User: How does a nanobody cover a surface that mixes aromatic rings, bare backbone and charged groups without leaving polar atoms buried and unpaired? My target is a DUF982 domain-containing protein from Phyllobacteriaceae.

Target sequence: MPLKPRQPATAPERIVAVAVRFKGLTVTLPAPARHGDVLHPLHDFTGCVLGGEDQGFLTSTGRFVDRKHAVDIARAAGQIETPRWPPDLYSEDLW

Starting nanobody: EVQLVESGGGVVQPGGSLRLSCVASRITYGIDAMAWYRQTPGNQRDWLATINSSGNTFYADSVKGRFTVSRDNAKNTVYLQMNSLRPEDTALYYCRDIGGGYWGQGTLVTVSS

Expert: It has to match each patch separately. The structures and outcomes here are all computed predictions, and none is a measurement. Numbering runs sequentially along each chain, without an antibody scheme.

At the start, the binder's Trp47, Thr50, Phe58 and Ile98 gather around target Trp85, and its Arg96 forms a salt bridge with target Glu92. Binder Tyr29 lies against the target loop bearing Val49, and binder Tyr102 against the helical target residue His40. Each variant is compared with the template, the best design so far.

User: Predict the consequence of D32I for target engagement.

Expert: Probably no real change. Binder Asp32, in CDR1, sits near the like charge of target Asp88. Isoleucine removes that pairing but finds no lasting partner, and binder Tyr29 loses contact with target Val49. Any electrostatic relief may be offset by the lost packing. The template stays.

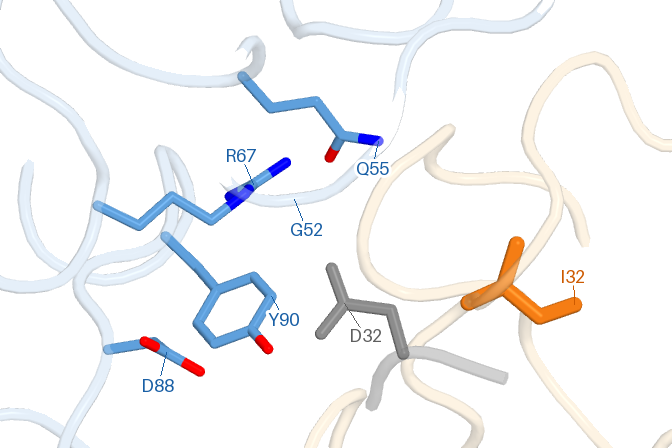
D32I near target Gln55, Arg67 and Asp88, with the old side chain gray, the new one orange and target residues blue. Here and below, any dashes link polar atoms that lie close in one sampled model; some don't hold up in repeat predictions, and the text doesn't count them.

User: Is binding diminished in the Y29F variant?

Expert: No, it is predicted to be enhanced, and this becomes the template. Tyr29 in CDR1 rests on target Val49 and Gly51, whereas phenylalanine holds no steady contact. Elsewhere, binder Ala33 leaves target Tyr90, and the backbone of binder Gly100 gains a hydrogen bond to target His40. The benefit may therefore be indirect, arising in CDR3.

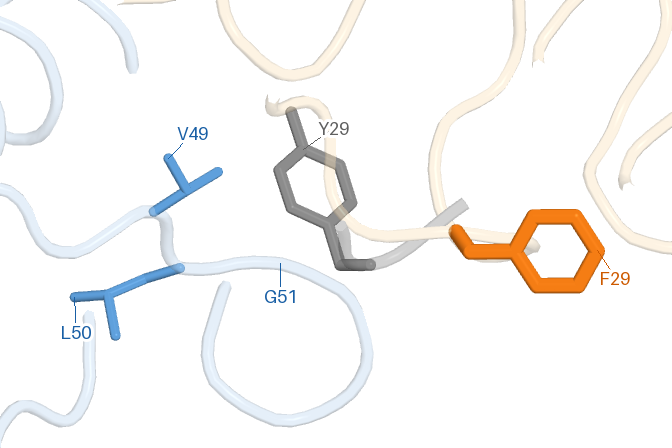
Y29F beside target Val49, Leu50 and Gly51.

User: After D32I/G101L, does binding go down?

Expert: Yes, it is predicted to fall sharply, with no reliable binding pose. In the template, Asp32 grazes target Gln55, and Gly101 in CDR3 grazes target His40. D32I alone was neutral on the starting design, so suspicion falls on Leu101, which may crowd the helix. Neither replacement is kept.

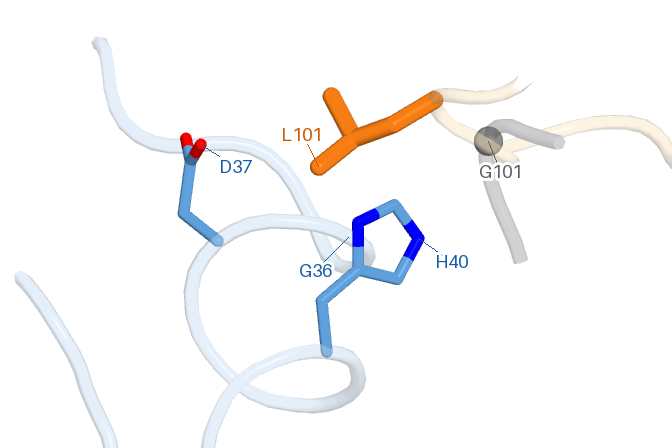
G101L near target Gly36, Asp37 and His40, with variant and template superimposed.

User: I'm worried F58Y/G101A might wreck binding. Should I be?

Expert: Binding is predicted to worsen, so the template stays. Tyr58 in CDR2 keeps phenylalanine's packing against target Trp85 and Pro86 and adds a hydrogen bond to the Pro86 backbone. Ala101 only brushes target Gly36 and His40. These contacts don't explain the decline, and either replacement could be responsible.

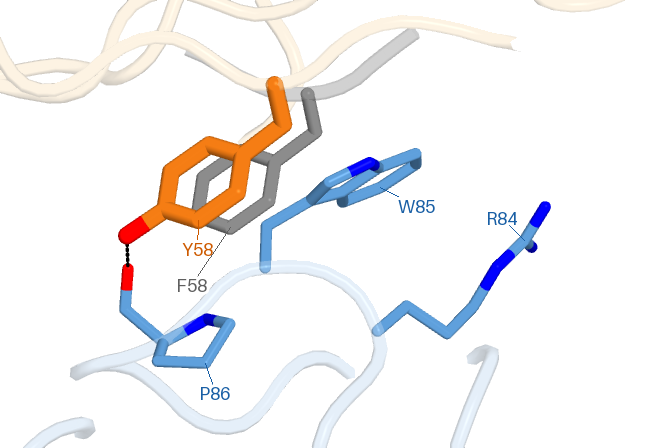
F58Y beside target Arg84, Trp85 and Pro86.

User: Suppose R26P/T50I were introduced. What would happen to binding?

Expert: It would probably weaken greatly, as no dependable pose emerges. Arg26 in CDR1 only skims target Val49, while Thr50 in CDR2 both packs against and hydrogen-bonds to target Trp85. Proline could distort CDR1, or isoleucine could be too large beside the indole ring. Both are dropped.

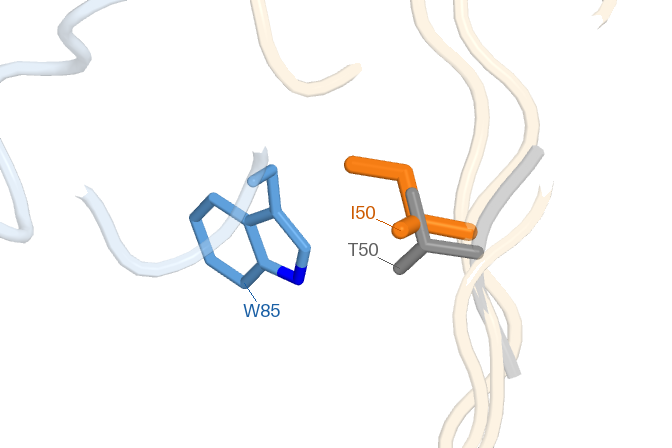
T50I beside target Trp85.

User: True or false: R26G/T50V would boost affinity.

Expert: True, predicted affinity goes up, and both enter the template. Gly26 skims target Val49 just as arginine does. Valine, nearly threonine's shape, keeps the packing on target Trp85 without the hydrogen bond, so that bond appears dispensable. The backbone of binder Gly101 also gains a hydrogen bond to target His40. The credit cannot be divided between the replacements.

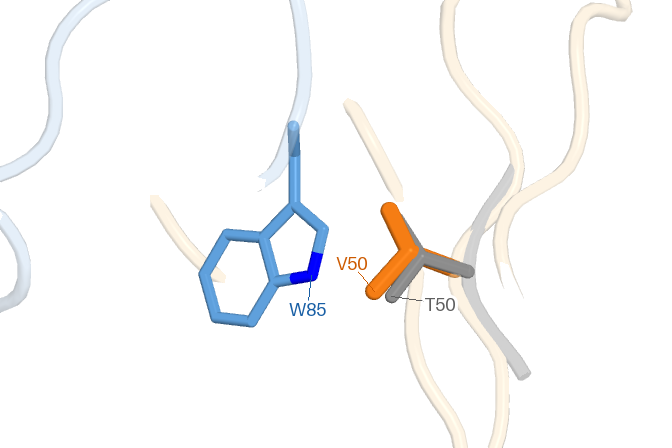
T50V beside target Trp85.

User: Predict the consequence of D32Q/I98W for target engagement.

Expert: Probably much weaker engagement, with no credible pose. Asp32 now lies lightly against target Gly51 and Gly52, while Ile98 in CDR3 packs against target Trp85 and Tyr90. Tryptophan may be too bulky for that space, though Gln32 could also contribute. The template stays.

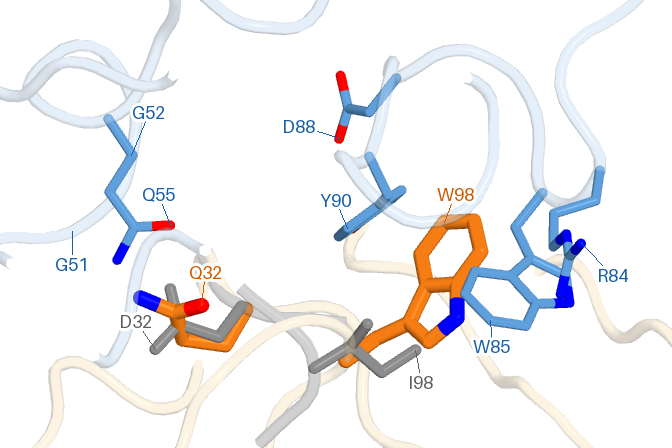
I98W and D32Q near target Gly51, Gly52, Trp85 and Tyr90, with variant and template superimposed.

User: Is binding diminished in the F58Y/I98L variant?

Expert: Yes, greatly diminished in the prediction, and the binder adopts a different pose. Tyr58 keeps target Trp85 but gives up Pro86 and hydrogen-bonds to Asp88. Leu98 touches target Trp85 and Glu92, where isoleucine touches Trp85 and Tyr90. F58Y has now appeared in two weaker variants, so its hydroxyl is suspect, though never tested alone. The pair is discarded.

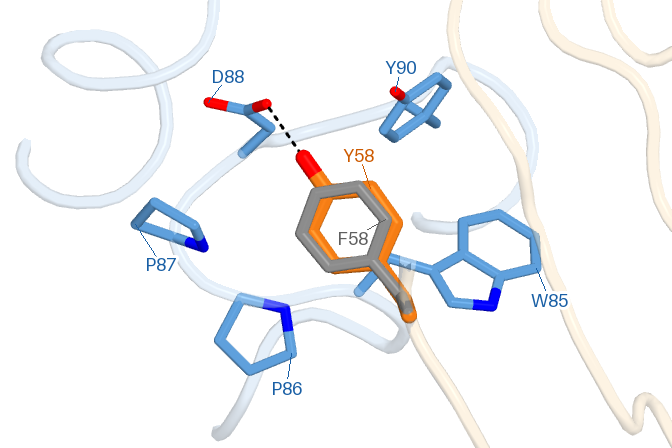
F58Y near target Trp85, Pro86 and Asp88, with variant and template superimposed.

User: After G99D/G101D, does binding go down?

Expert: Yes, predicted binding drops steeply, and the template stays. Both CDR3 positions keep their backbone hydrogen bonds, 99 to target Arg67 and 101 to target His40. Asp99 adds a salt bridge to Arg67 and a hydrogen bond to target Tyr90, but comes close to the negative target Asp88. Asp101 presses on target Gly36. Repulsion and the cost of stripping water from carboxylates may outweigh the new bonds.

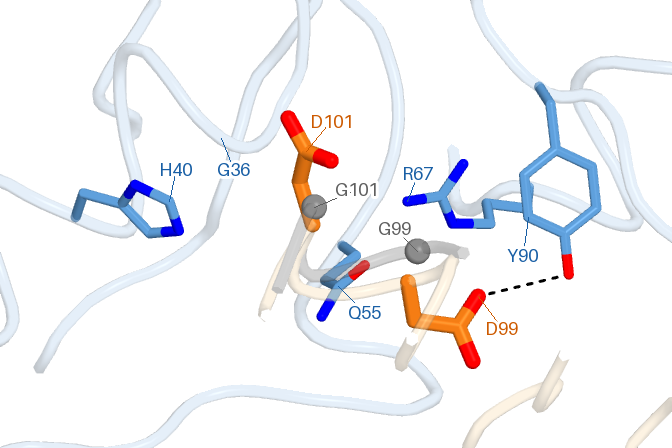
G99D and G101D among target Gly36, His40, Arg67 and Tyr90.

User: I'm worried T28I/G100V might wreck binding. Should I be?

Expert: Yes, it is predicted to be far worse, so neither is kept. Thr28 in CDR1 has no stable partner, and isoleucine there reaches target His43. Val100 meets target Gly36, but the pose shifts, and positions 100 and 101 lose their backbone hydrogen bonds to target His40. The new packing seems a poor exchange for those bonds.

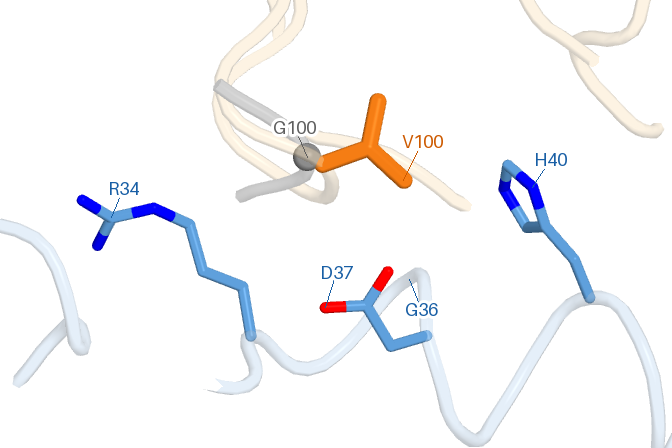
G100V near target Gly36, Asp37 and His40, with variant and template superimposed.

User: Suppose V50R/G100T were introduced. What would happen to binding?

Expert: It would probably weaken severely, with no trustworthy pose. Arginine puts a long, charged side chain where Val50 sits against target Trp85. Threonine adds a branch where the backbone of Gly100 bonds to target His40. Either could disrupt the fit, and the template stays.

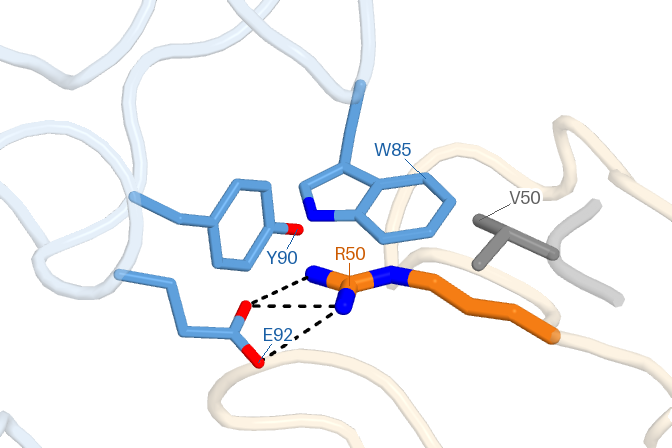
V50R near target Trp85, Tyr90 and Glu92.

User: True or false: N52Y/Y102D would boost affinity.

Expert: False; predicted affinity falls a long way, and the binder finds no convincing pose. The CDR2 replacement removes the amide with which Asn52 bonds to the backbone of target Pro86. The CDR3 replacement swaps a ring lying on target His40 for a short, charged group. Their effects can't be separated, and both are dropped.

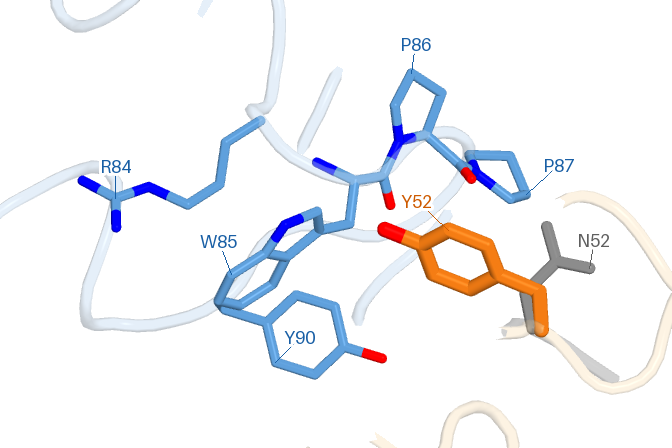
N52Y near target Trp85, Pro86 and Pro87, with variant and template superimposed.

User: Predict the consequence of Y102R for target engagement.

Expert: Probably far weaker engagement, so tyrosine stays. Arginine still lies against target His40 and adds a salt bridge to target Asp44, but the pose shifts. Binder Thr28 and Ala33 gain packing, and Gly99 bonds to the backbone of target Gly36. However, the backbone bonds from binder Gly99 to target Arg67 and from Gly100 to His40 disappear. A flat ring may position CDR3 better than a flexible, charged chain does.

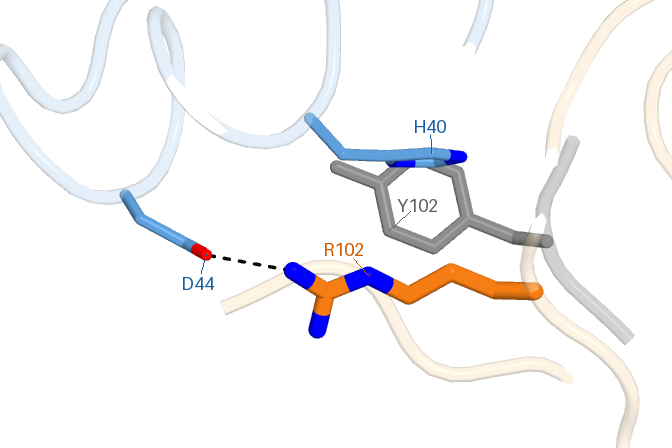
Y102R beside target His40 and Asp44, with variant and template superimposed.

User: Is binding diminished in the G26I/I98M variant?

Expert: No, it is predicted to be enhanced, giving a new template. Ile26 packs against target Val49, which glycine only skims, and Met98 retains target Trp85 and Tyr90. Binder Ile27 also settles on Val49, Ile31 meets target Gly51, and the Gly99 backbone bonds to target Gln55. Better nonpolar coverage by CDR1 is a plausible cause, though methionine may contribute.

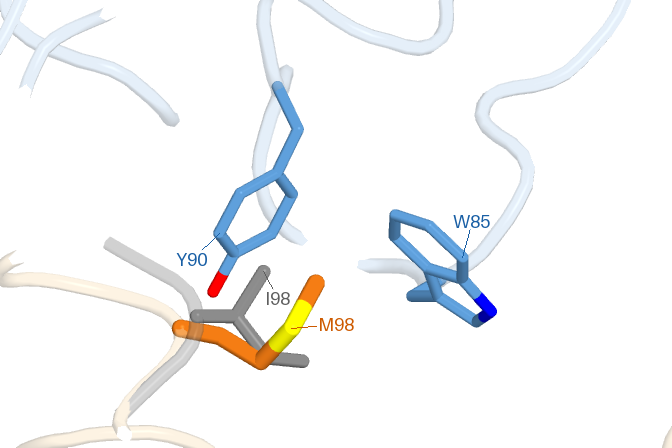
I98M beside target Trp85 and Tyr90.

User: After Y102Q, does binding go down?

Expert: Yes, it is predicted to go down substantially. Glutamine keeps contact with target His40 and even hydrogen-bonds to it. Yet binder Ile26 leaves target Val49, and the bonds from binder Asn52 to target Pro86 and from Gly99 to Gln55 are lost. As with arginine, an added polar interaction seems unable to substitute for the ring. The template stays.

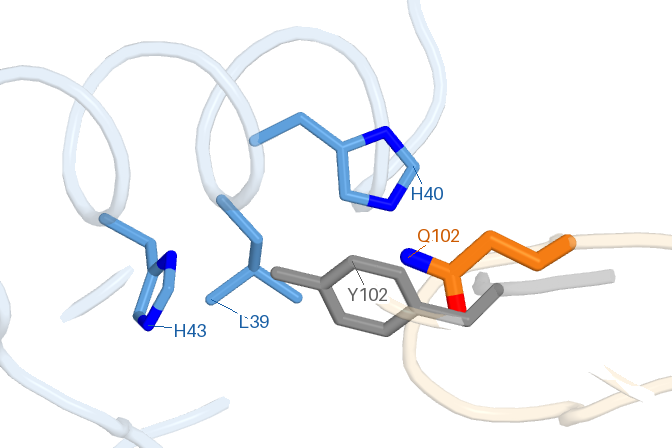
Y102Q beside target Leu39, His40 and His43.

User: I'm worried M98L/Y102W might wreck binding. Should I be?

Expert: No, it is predicted to enhance binding, and both join the template. Leu98 keeps methionine's contacts with target Trp85 and Tyr90, so leucine can fit here despite its earlier showing alongside F58Y. Trp102 extends beyond target His40 to His43 and Val49. Binder Val2, in the framework, gains His43, and Thr28 gains Val49. The Asn52 bond to target Pro86 and the Gly99 bond to Gln55 vanish, so neither seems essential. The broader ring is the likelier source of the gain, although it isn't tested alone.

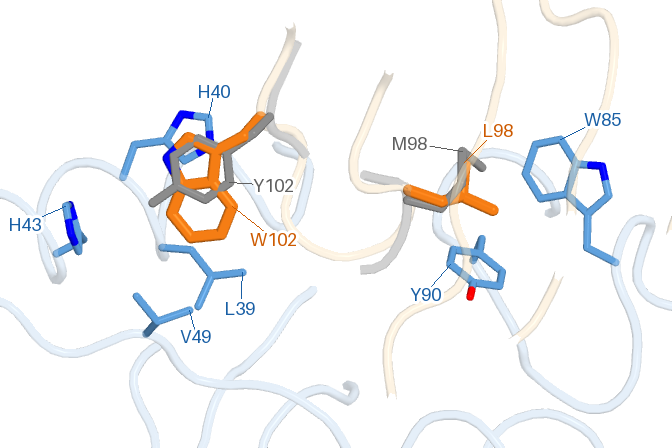
Y102W and M98L among target His40, His43, Val49, Trp85 and Tyr90.

User: Suppose G100V were introduced. What would happen to binding?

Expert: It would probably weaken, so glycine stays. Valine preserves the backbone bond to target His40 and adds packing on target Leu39, but binder Thr28 loses target Val49. A branched side chain may restrict the CDR3 turn or nudge the neighboring CDR1.

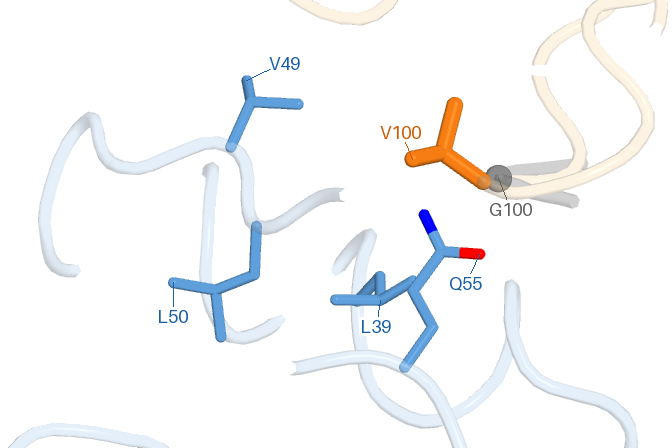
G100V near target Leu39, Val49, Leu50 and Gln55.

User: Which design is best overall?

Expert: The one carrying R26I/Y29F/T50V/I98L/Y102W relative to the start. It is predicted to bind far better than the starting nanobody, and its interface is modelled with confidence.

Final sequence: EVQLVESGGGVVQPGGSLRLSCVASIITFGIDAMAWYRQTPGNQRDWLAVINSSGNTFYADSVKGRFTVSRDNAKNTVYLQMNSLRPEDTALYYCRDLGGGWWGQGTLVTVSS

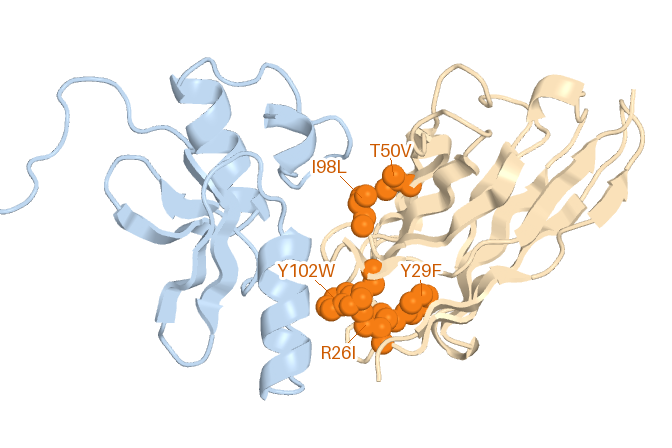
The whole final complex, with the target pale blue, the binder pale orange and side chains that differ from the start as orange spheres.

User: What does this target want from a binder?

Expert: The predictions favor nonpolar packing on either side of a glycine-rich CDR3. On one side, binder Trp47, Val50, Phe58 and Leu98 surround target Trp85, with Phe58 also covering Pro86 and Leu98 covering Tyr90. Position 50 suits a small side chain, and 98 a medium-sized nonpolar one. Binder Arg96 keeps its salt bridge to target Glu92, though no variant tests it.

On the other side, they favor a large aromatic at 102, spanning target His40, His43 and Val49. Binder Ile26, Ile27 and Thr28 also cover Val49, Ile31 meets target Gly51, and Val2 meets His43. Phenylalanine is preferred to tyrosine at 29, despite making no steady contact.

In between, they favor glycine at binder positions 99 to 101, whose backbone bonds to target Arg67 and His40. Every variant that adds a side chain there fares worse, though most carry a second replacement. The predictions also argue against trading the ring at 102 for a polar or charged group and, less directly, against tyrosine at 58 and extra bulk at 50 or 98. A new hydrogen bond or salt bridge is not by itself a sign of better predicted binding here.